# A minibinder against the sheet of CutA

The binder covers a strip of β-sheet on CutA, a divalent-cation tolerance protein from the Patescibacteria group. This surface offers an exposed strand edge and, beside it, a largely hydrophobic face bordered by acidic side chains. The binder, 63 residues long, pairs its second strand with the edge and lays its second helix across the face.

Target sequence: MKIIWILVNCNSITEAKKIGTALLKKRLVSCFDIFERAGAWYFWPPKSGKIETSRGALLILETLPAKVKKIGSEVRRLHSDALPFIGTIEIGTINSRYLRWMKGEMRK

Starting binder: EKYIDPTNDPRAALPAFRASREKGKDVTVPVKVNGQKFRVTVSPDATEAEFLMMILAIIMKVR

This is the structural model for those sequences.
């Protein structure tokens, strides 16, 4: 069995926490990570010369294939954007102890 | 199945992204980062920047 990471662009860390927590409480994900999109390394528009600080967040959801459709529906319902970016990553190989932990948490 | 290795240059995956996008459905690109295999899927409407963000996220998580 393979695992899936779902990546969601969120408009704030608060939004990413709200979505991640809701999915975790429903046992649809085993865990989630949030990466802040800080302006410290992101571009300024080349033509403007303006440096921008990111206010957004990347939400990474760890889950199993059977949950992906439901997660997509929940993210679209909870997200402030009408059409949020959602991408999936299938992990080709994972150690069996980690997979067993994921399955155990998602059954509770 | 042919896996592209973008570990040292995320742009290495862009030609496959562009080719797959021409098919009009979800774009799936197999990649191999630090020896681990992944299959990255985005909608055909995803920008190159959004696709590269997926590649960078893999590199950051498995590094």
């Amino acid at each position: 069995m393979k695992i899936i990471w779902i990546l969601v662009n969120c408009n704030s860390i608060t939004e990413a926490k709200k979505i991640g927590t809701a999915l975790l409480k429903k046992r649809l994900v085993s865990c989630f990570d949030i990466f802040e999109r800080a302006g410290a390394w992101y571009f300024w528009p080349p033509k403007s010369g303006k440096i921008e600080t990111s206010r957004g967040a990347l939400l990474i959801l760890e889950t199993l294939p059977a949950k992906v459709k439901k997660i997509g529906s929940e993210v679209r319902r909870l997200h402030s954007d009408a059409l949020p970016f959602i991408g999936t990553i299938e992990i080709g190989t994972i150690n069996s102890r980690y997979l067993r932990w994921m399955k155990g948490e998602m059954r509770k | 199945e042919k896996y592209i290795d973008p570990t040292n240059d995320p742009r290495a995956a862009l030609p496959a992204f562009r080719a797959s996008r021409e098919k009009g459905k979800d774009v799936t690109v197999p990649v191999k980062v630090n020896g681990q295999k992944f299959r990255v899927t985005v909608s055909p409407d995803a920008t190159e920047a959004e696709f590269l963000m997926m590649i960078l996220a893999i590199i950051m998580k498995v590094r």

The structures and binding outcomes described here all come from computation, and none has been measured. Substitutions are always in the binder, and each mutant is built on and compared with the current lead, initially the starting design.

## The helix end and the paired strand

The first mutant changes lysine 61 to proline and is predicted to bind worse, so it is set aside. Near the end of the second helix, Lys61 rests against the target's Trp5 and Ile60 and forms salt bridges with Asp33 and Glu62. Proline offers neither the reach nor the charge, and it can disrupt a helix. Any of these could explain why the model no longer places the binder reliably.

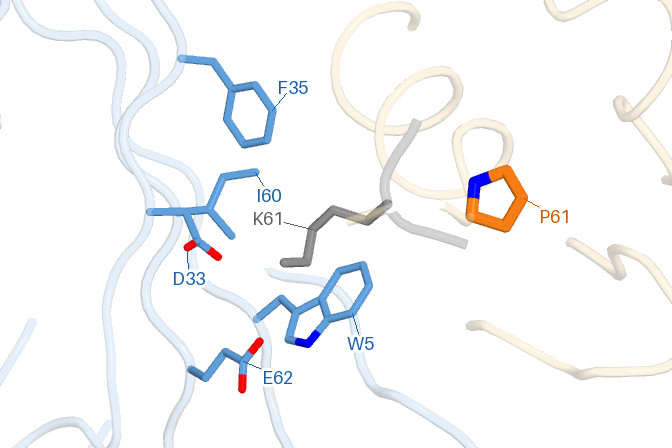
Lysine 61 to proline beside the target's Trp5, Asp33, Phe35, Ile60 and Glu62, with the old side chain gray, the new one orange and target residues blue. These views use one predicted model apiece and draw its polar contacts as dashes; only those that persist from model to model count as bonds in the text.

Arginine 39 to lysine, together with leucine 56 to asparagine, gives better predicted binding, and both enter the current lead. On the paired strand, Lys39 keeps arginine's backbone hydrogen bond and packing with the target's Glu90, though the salt bridge is absent in this model. Position 56, in the second helix, has no consistent target contact either way. The contacts do not explain the gain, and neither substitution can take sole credit.

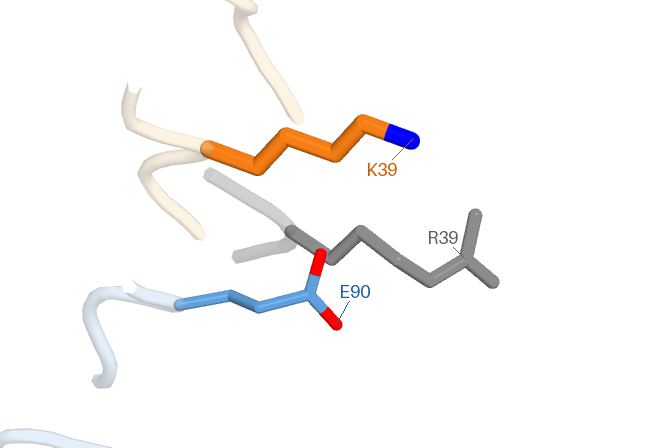
Arginine 39 to lysine next to the target's Glu90.

## The hydrophobic face and the first helix

With methionine 54 to isoleucine, the binder is predicted to bind far worse, and methionine stays. Met54 reaches from the second helix to the target's Leu7, Phe85, Gly87, Thr88 and Ile89, while the mutant has no dependable binding mode. Isoleucine is also hydrophobic, but shorter and branched near the backbone, so this site probably selects for shape as well.

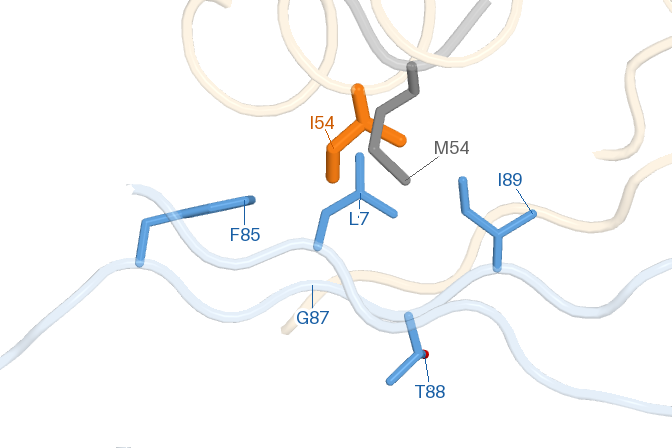
Methionine 54 to isoleucine among the target's Leu7, Phe85, Gly87, Thr88 and Ile89.

The next mutant combines valine 40 to glutamine with methionine 60 to valine. It too is predicted to bind much worse and is dropped. Val40, on the paired strand, only grazes the target's Thr88 and Ile89, and the helical Met60 lies against Phe35. A polar glutamine might disturb local packing, or valine might fall short of the ring, but the new pose is too uncertain to tell.

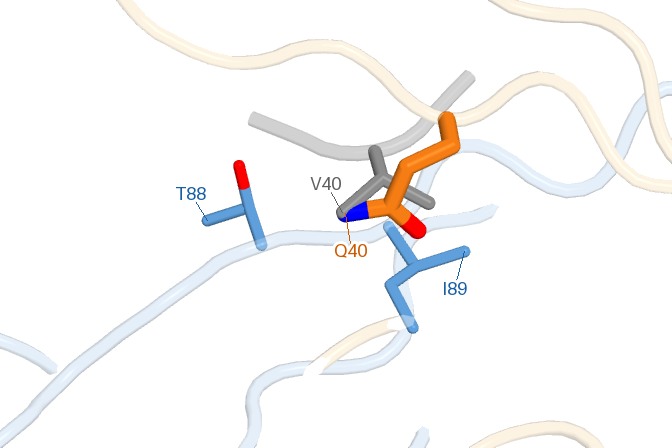
Valine 40 to glutamine near the target's Thr88 and Ile89.

Serine 20 to glutamate improves predicted binding and is carried forward. Neither side chain makes a lasting contact with CutA from this position in the first helix. Glutamate generally favors helices more than serine does, so the benefit may come through the binder's own fold.

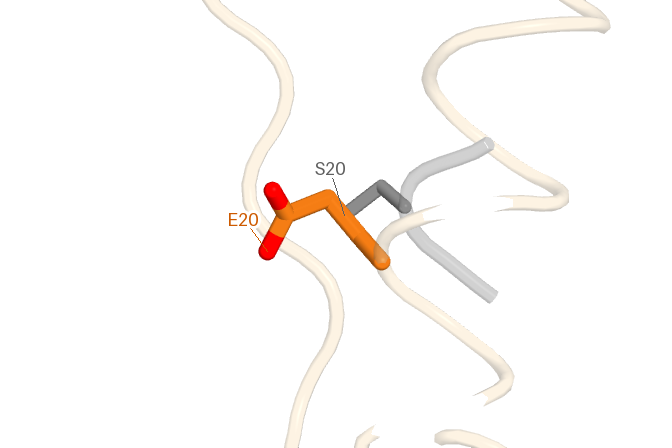
Serine 20 to glutamate, with no target residue close enough to draw.

Changing methionine 54 to tyrosine and methionine 60 to glutamine makes predicted binding far worse, leaving the current lead unchanged. No reliable pose remains. A rigid tyrosine ring may fit poorly where Met54 met the sheet, and glutamine is a more polar partner for the target's Phe35, though the two effects cannot be separated.

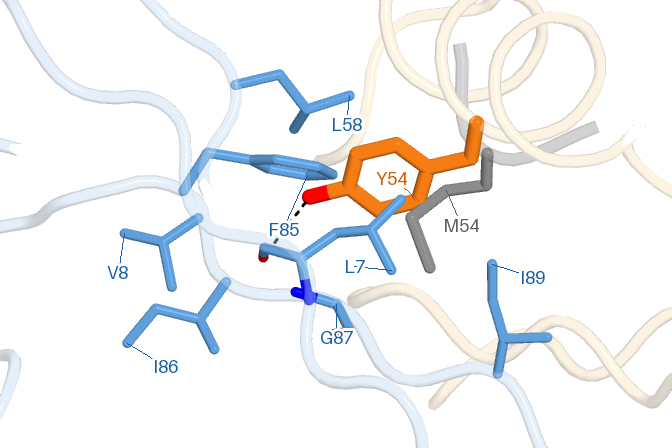
Methionine 54 to tyrosine, with target residues including Leu7, Leu58, Phe85, Gly87 and Ile89.

Methionine 54 to glycine, on its own, is also predicted to bind far worse and is discarded. Glycine removes the side chain that spanned the target's Leu7, Phe85 and Ile89, and the model cannot settle on a complex. Lost packing is the likely cause, perhaps compounded by a looser helix.

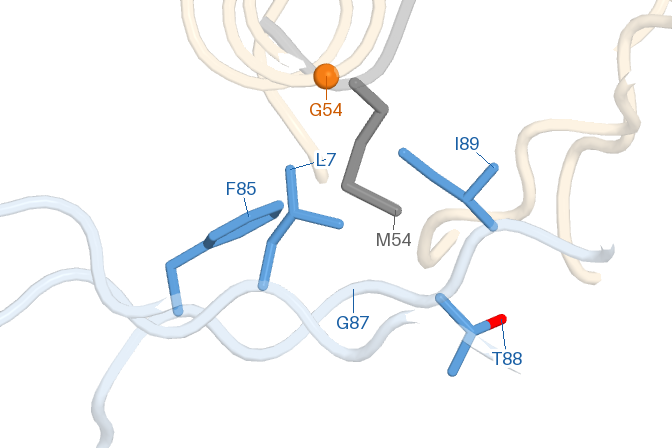
Methionine 54 to glycine opposite the target's Leu7, Phe85, Gly87, Thr88 and Ile89.

## The start of the paired strand and its surroundings

Lysine 37 to glutamine leaves predicted binding about the same, so the current lead keeps lysine. Both residues make a backbone hydrogen bond with the target's Gly92. That bond does not involve the side chain, which probably explains the tolerance.

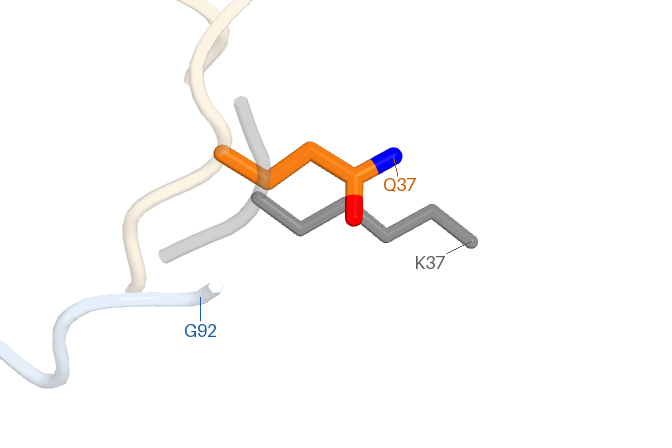
Lysine 37 to glutamine beside the target's Gly92.

The mutant carrying glutamine 36 to histidine and phenylalanine 38 to leucine is predicted to bind much worse and is not kept. In the current lead, Gln36 only brushes the target's Ile91 and Thr93, whereas Phe38 sits against Trp5, Ile89 and Ile91. Leucine may fill that hydrophobic patch less well than an aromatic ring. With histidine also present and no trustworthy pose, this remains an inference.

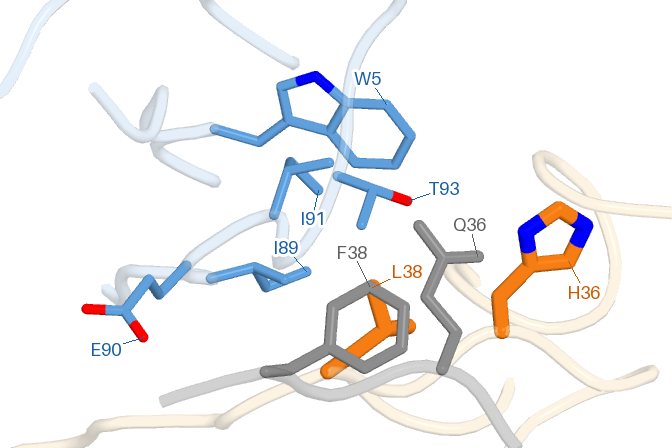
Phenylalanine 38 to leucine and glutamine 36 to histidine, with the target's Trp5, Ile89, Glu90, Ile91 and Thr93.

Proline 6 to valine plus lysine 37 to aspartate is predicted to bind better, and this mutant becomes the current lead. Position 6 lies in a loop with no regular target contact before or after, and Asp37 preserves the backbone bond to the target's Gly92. Nothing in the contacts accounts for the improvement, which could come from either substitution or both.

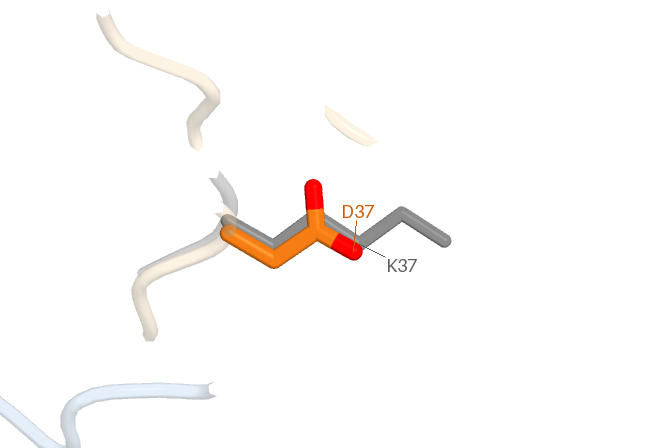
Lysine 37 to aspartate, with no target residue near enough to show.

When phenylalanine 38 to methionine accompanies lysine 61 to leucine, predicted binding is far worse, and neither is retained. The original side chains both touch the target's Trp5, and the mutant cannot be positioned with confidence. Although the replacements are hydrophobic, methionine lacks the flat ring and leucine cannot pair with Asp33 or Glu62. Either loss could matter.

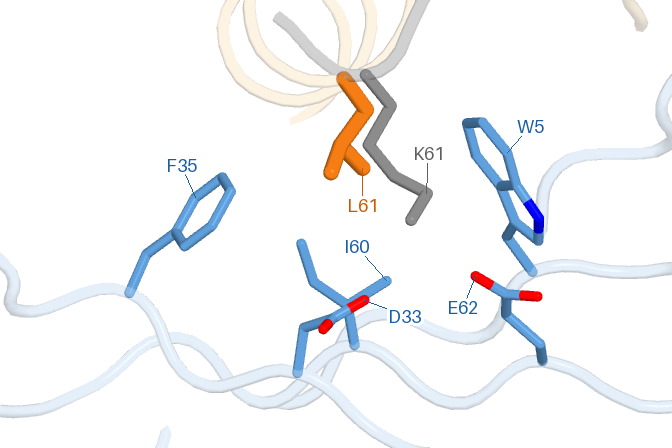
Lysine 61 to leucine near the target's Trp5, Asp33, Phe35, Ile60 and Glu62.

## Around the target's Phe85 and along the strand edge

Threonine 41 to serine with glutamate 50 to glutamine makes no real difference to predicted binding, and the current lead stands. Ser41 maintains the strand's backbone hydrogen bond to the target's Thr88, and Gln50, in the second helix, leans on Phe85 as glutamate did. The negative charge appears dispensable, at least in this combination.

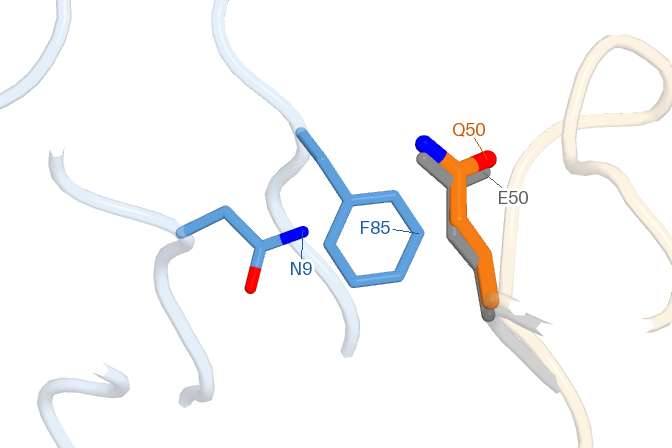
Glutamate 50 to glutamine by the target's Asn9 and Phe85.

Glutamine 36 to methionine, paired with glutamate 50 to lysine, is predicted to bind far worse and is set aside. In the current lead, Gln36 hydrogen-bonds to the backbone of the target's Thr93. Methionine lacks the amide and makes no stable contact, while Lys50 still touches Phe85. The lost bond is the visible difference, but the charge reversal may also contribute.

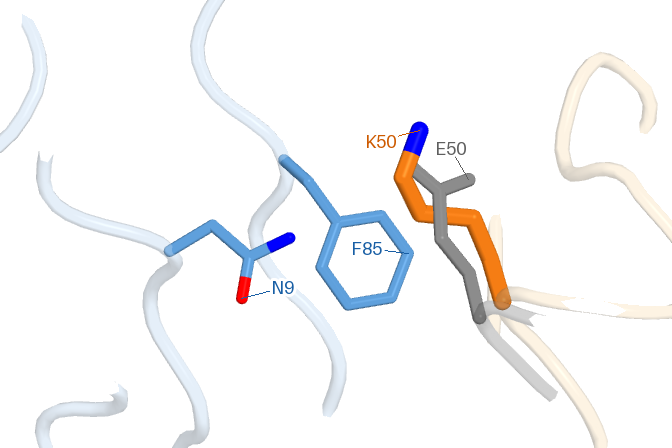
Glutamate 50 to lysine by the target's Asn9 and Phe85.

Much worse binding is also predicted for glutamine 36 to asparagine with phenylalanine 38 to lysine, so both are dropped. The pose becomes uncertain. The shorter asparagine may not reach the target's Thr93, and lysine would bring a charge into the patch formed by Trp5, Ile89 and Ile91.

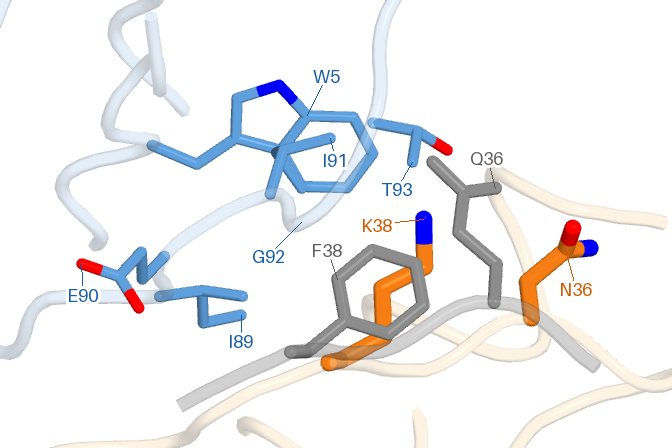
Phenylalanine 38 to lysine and glutamine 36 to asparagine, with the target's Trp5 and its stretch from Ile89 to Thr93.

A mutant with valine 42 to tryptophan and methionine 54 to serine is predicted to bind far worse and goes no further. Val42, on the paired strand, shares the target's Phe85 with Met54. Tryptophan could crowd that ring, while the small, polar serine would leave the hydrophobic face poorly covered. No convincing pose emerges to distinguish these explanations.

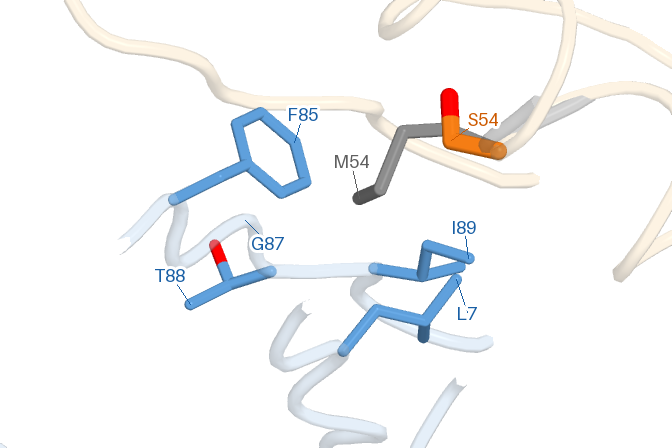
Methionine 54 to serine, laid onto the earlier design's pose, with the target's Leu7, Phe85, Gly87, Thr88 and Ile89.

Back in the second helix, isoleucine 59 to phenylalanine is predicted to bind better and is kept. Neither residue makes sustained contact with CutA, but the binder's Ala57 now meets the target's Leu7. The larger ring may alter packing within the binder and so adjust how the helix sits.

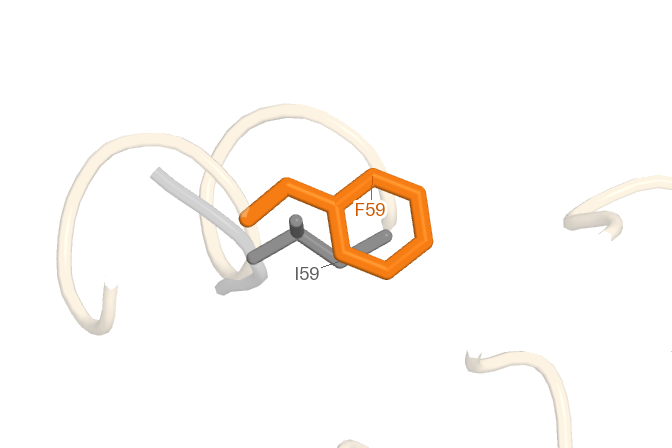
Isoleucine 59 to phenylalanine, with no target residue within drawing range.

## The interface as a whole

This last mutant is the best design of the run. It has a confidently modelled interface and is predicted to bind far better than the start. It carries Val6, Glu20, Asp37, Lys39, Asn56 and Phe59, and in its model Lys39 does form a salt bridge with the target's Glu90.

Final binder: EKYIDVTNDPRAALPAFRAEREKGKDVTVPVKVNGQDFKVTVSPDATEAEFLMMINAIFMKVR

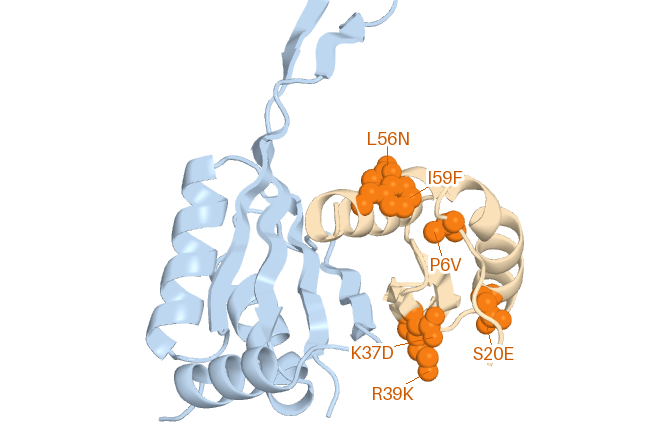
The final complex, with the target pale blue, the binder pale orange and side chains that differ from the start shown as orange spheres.

The predictions favor a binder that pairs its backbone with the target's Thr88, Glu90 and Gly92 through positions 41, 39 and 37. Side chains can vary there, with a positive one at 39 suiting Glu90. On the face, they favor a long, flexible, hydrophobic methionine at 54, supported by Val42, Met53, Ala57 and Ile58, and a lysine at 61 that reaches the target's Asp33 and Glu62. An aromatic Phe38, a hydrogen-bonding Gln36 and a long, nonpolar Met60 also look worth keeping, although they were changed only in pairs.

The things to avoid, according to the predictions, are shortening or branching the side chain at 54 and placing proline at 61, and probably bulky rings at 42 or 54 or a charge at 38. The predicted gains come from leaving these packing residues intact while varying backbone-paired positions and those away from the target.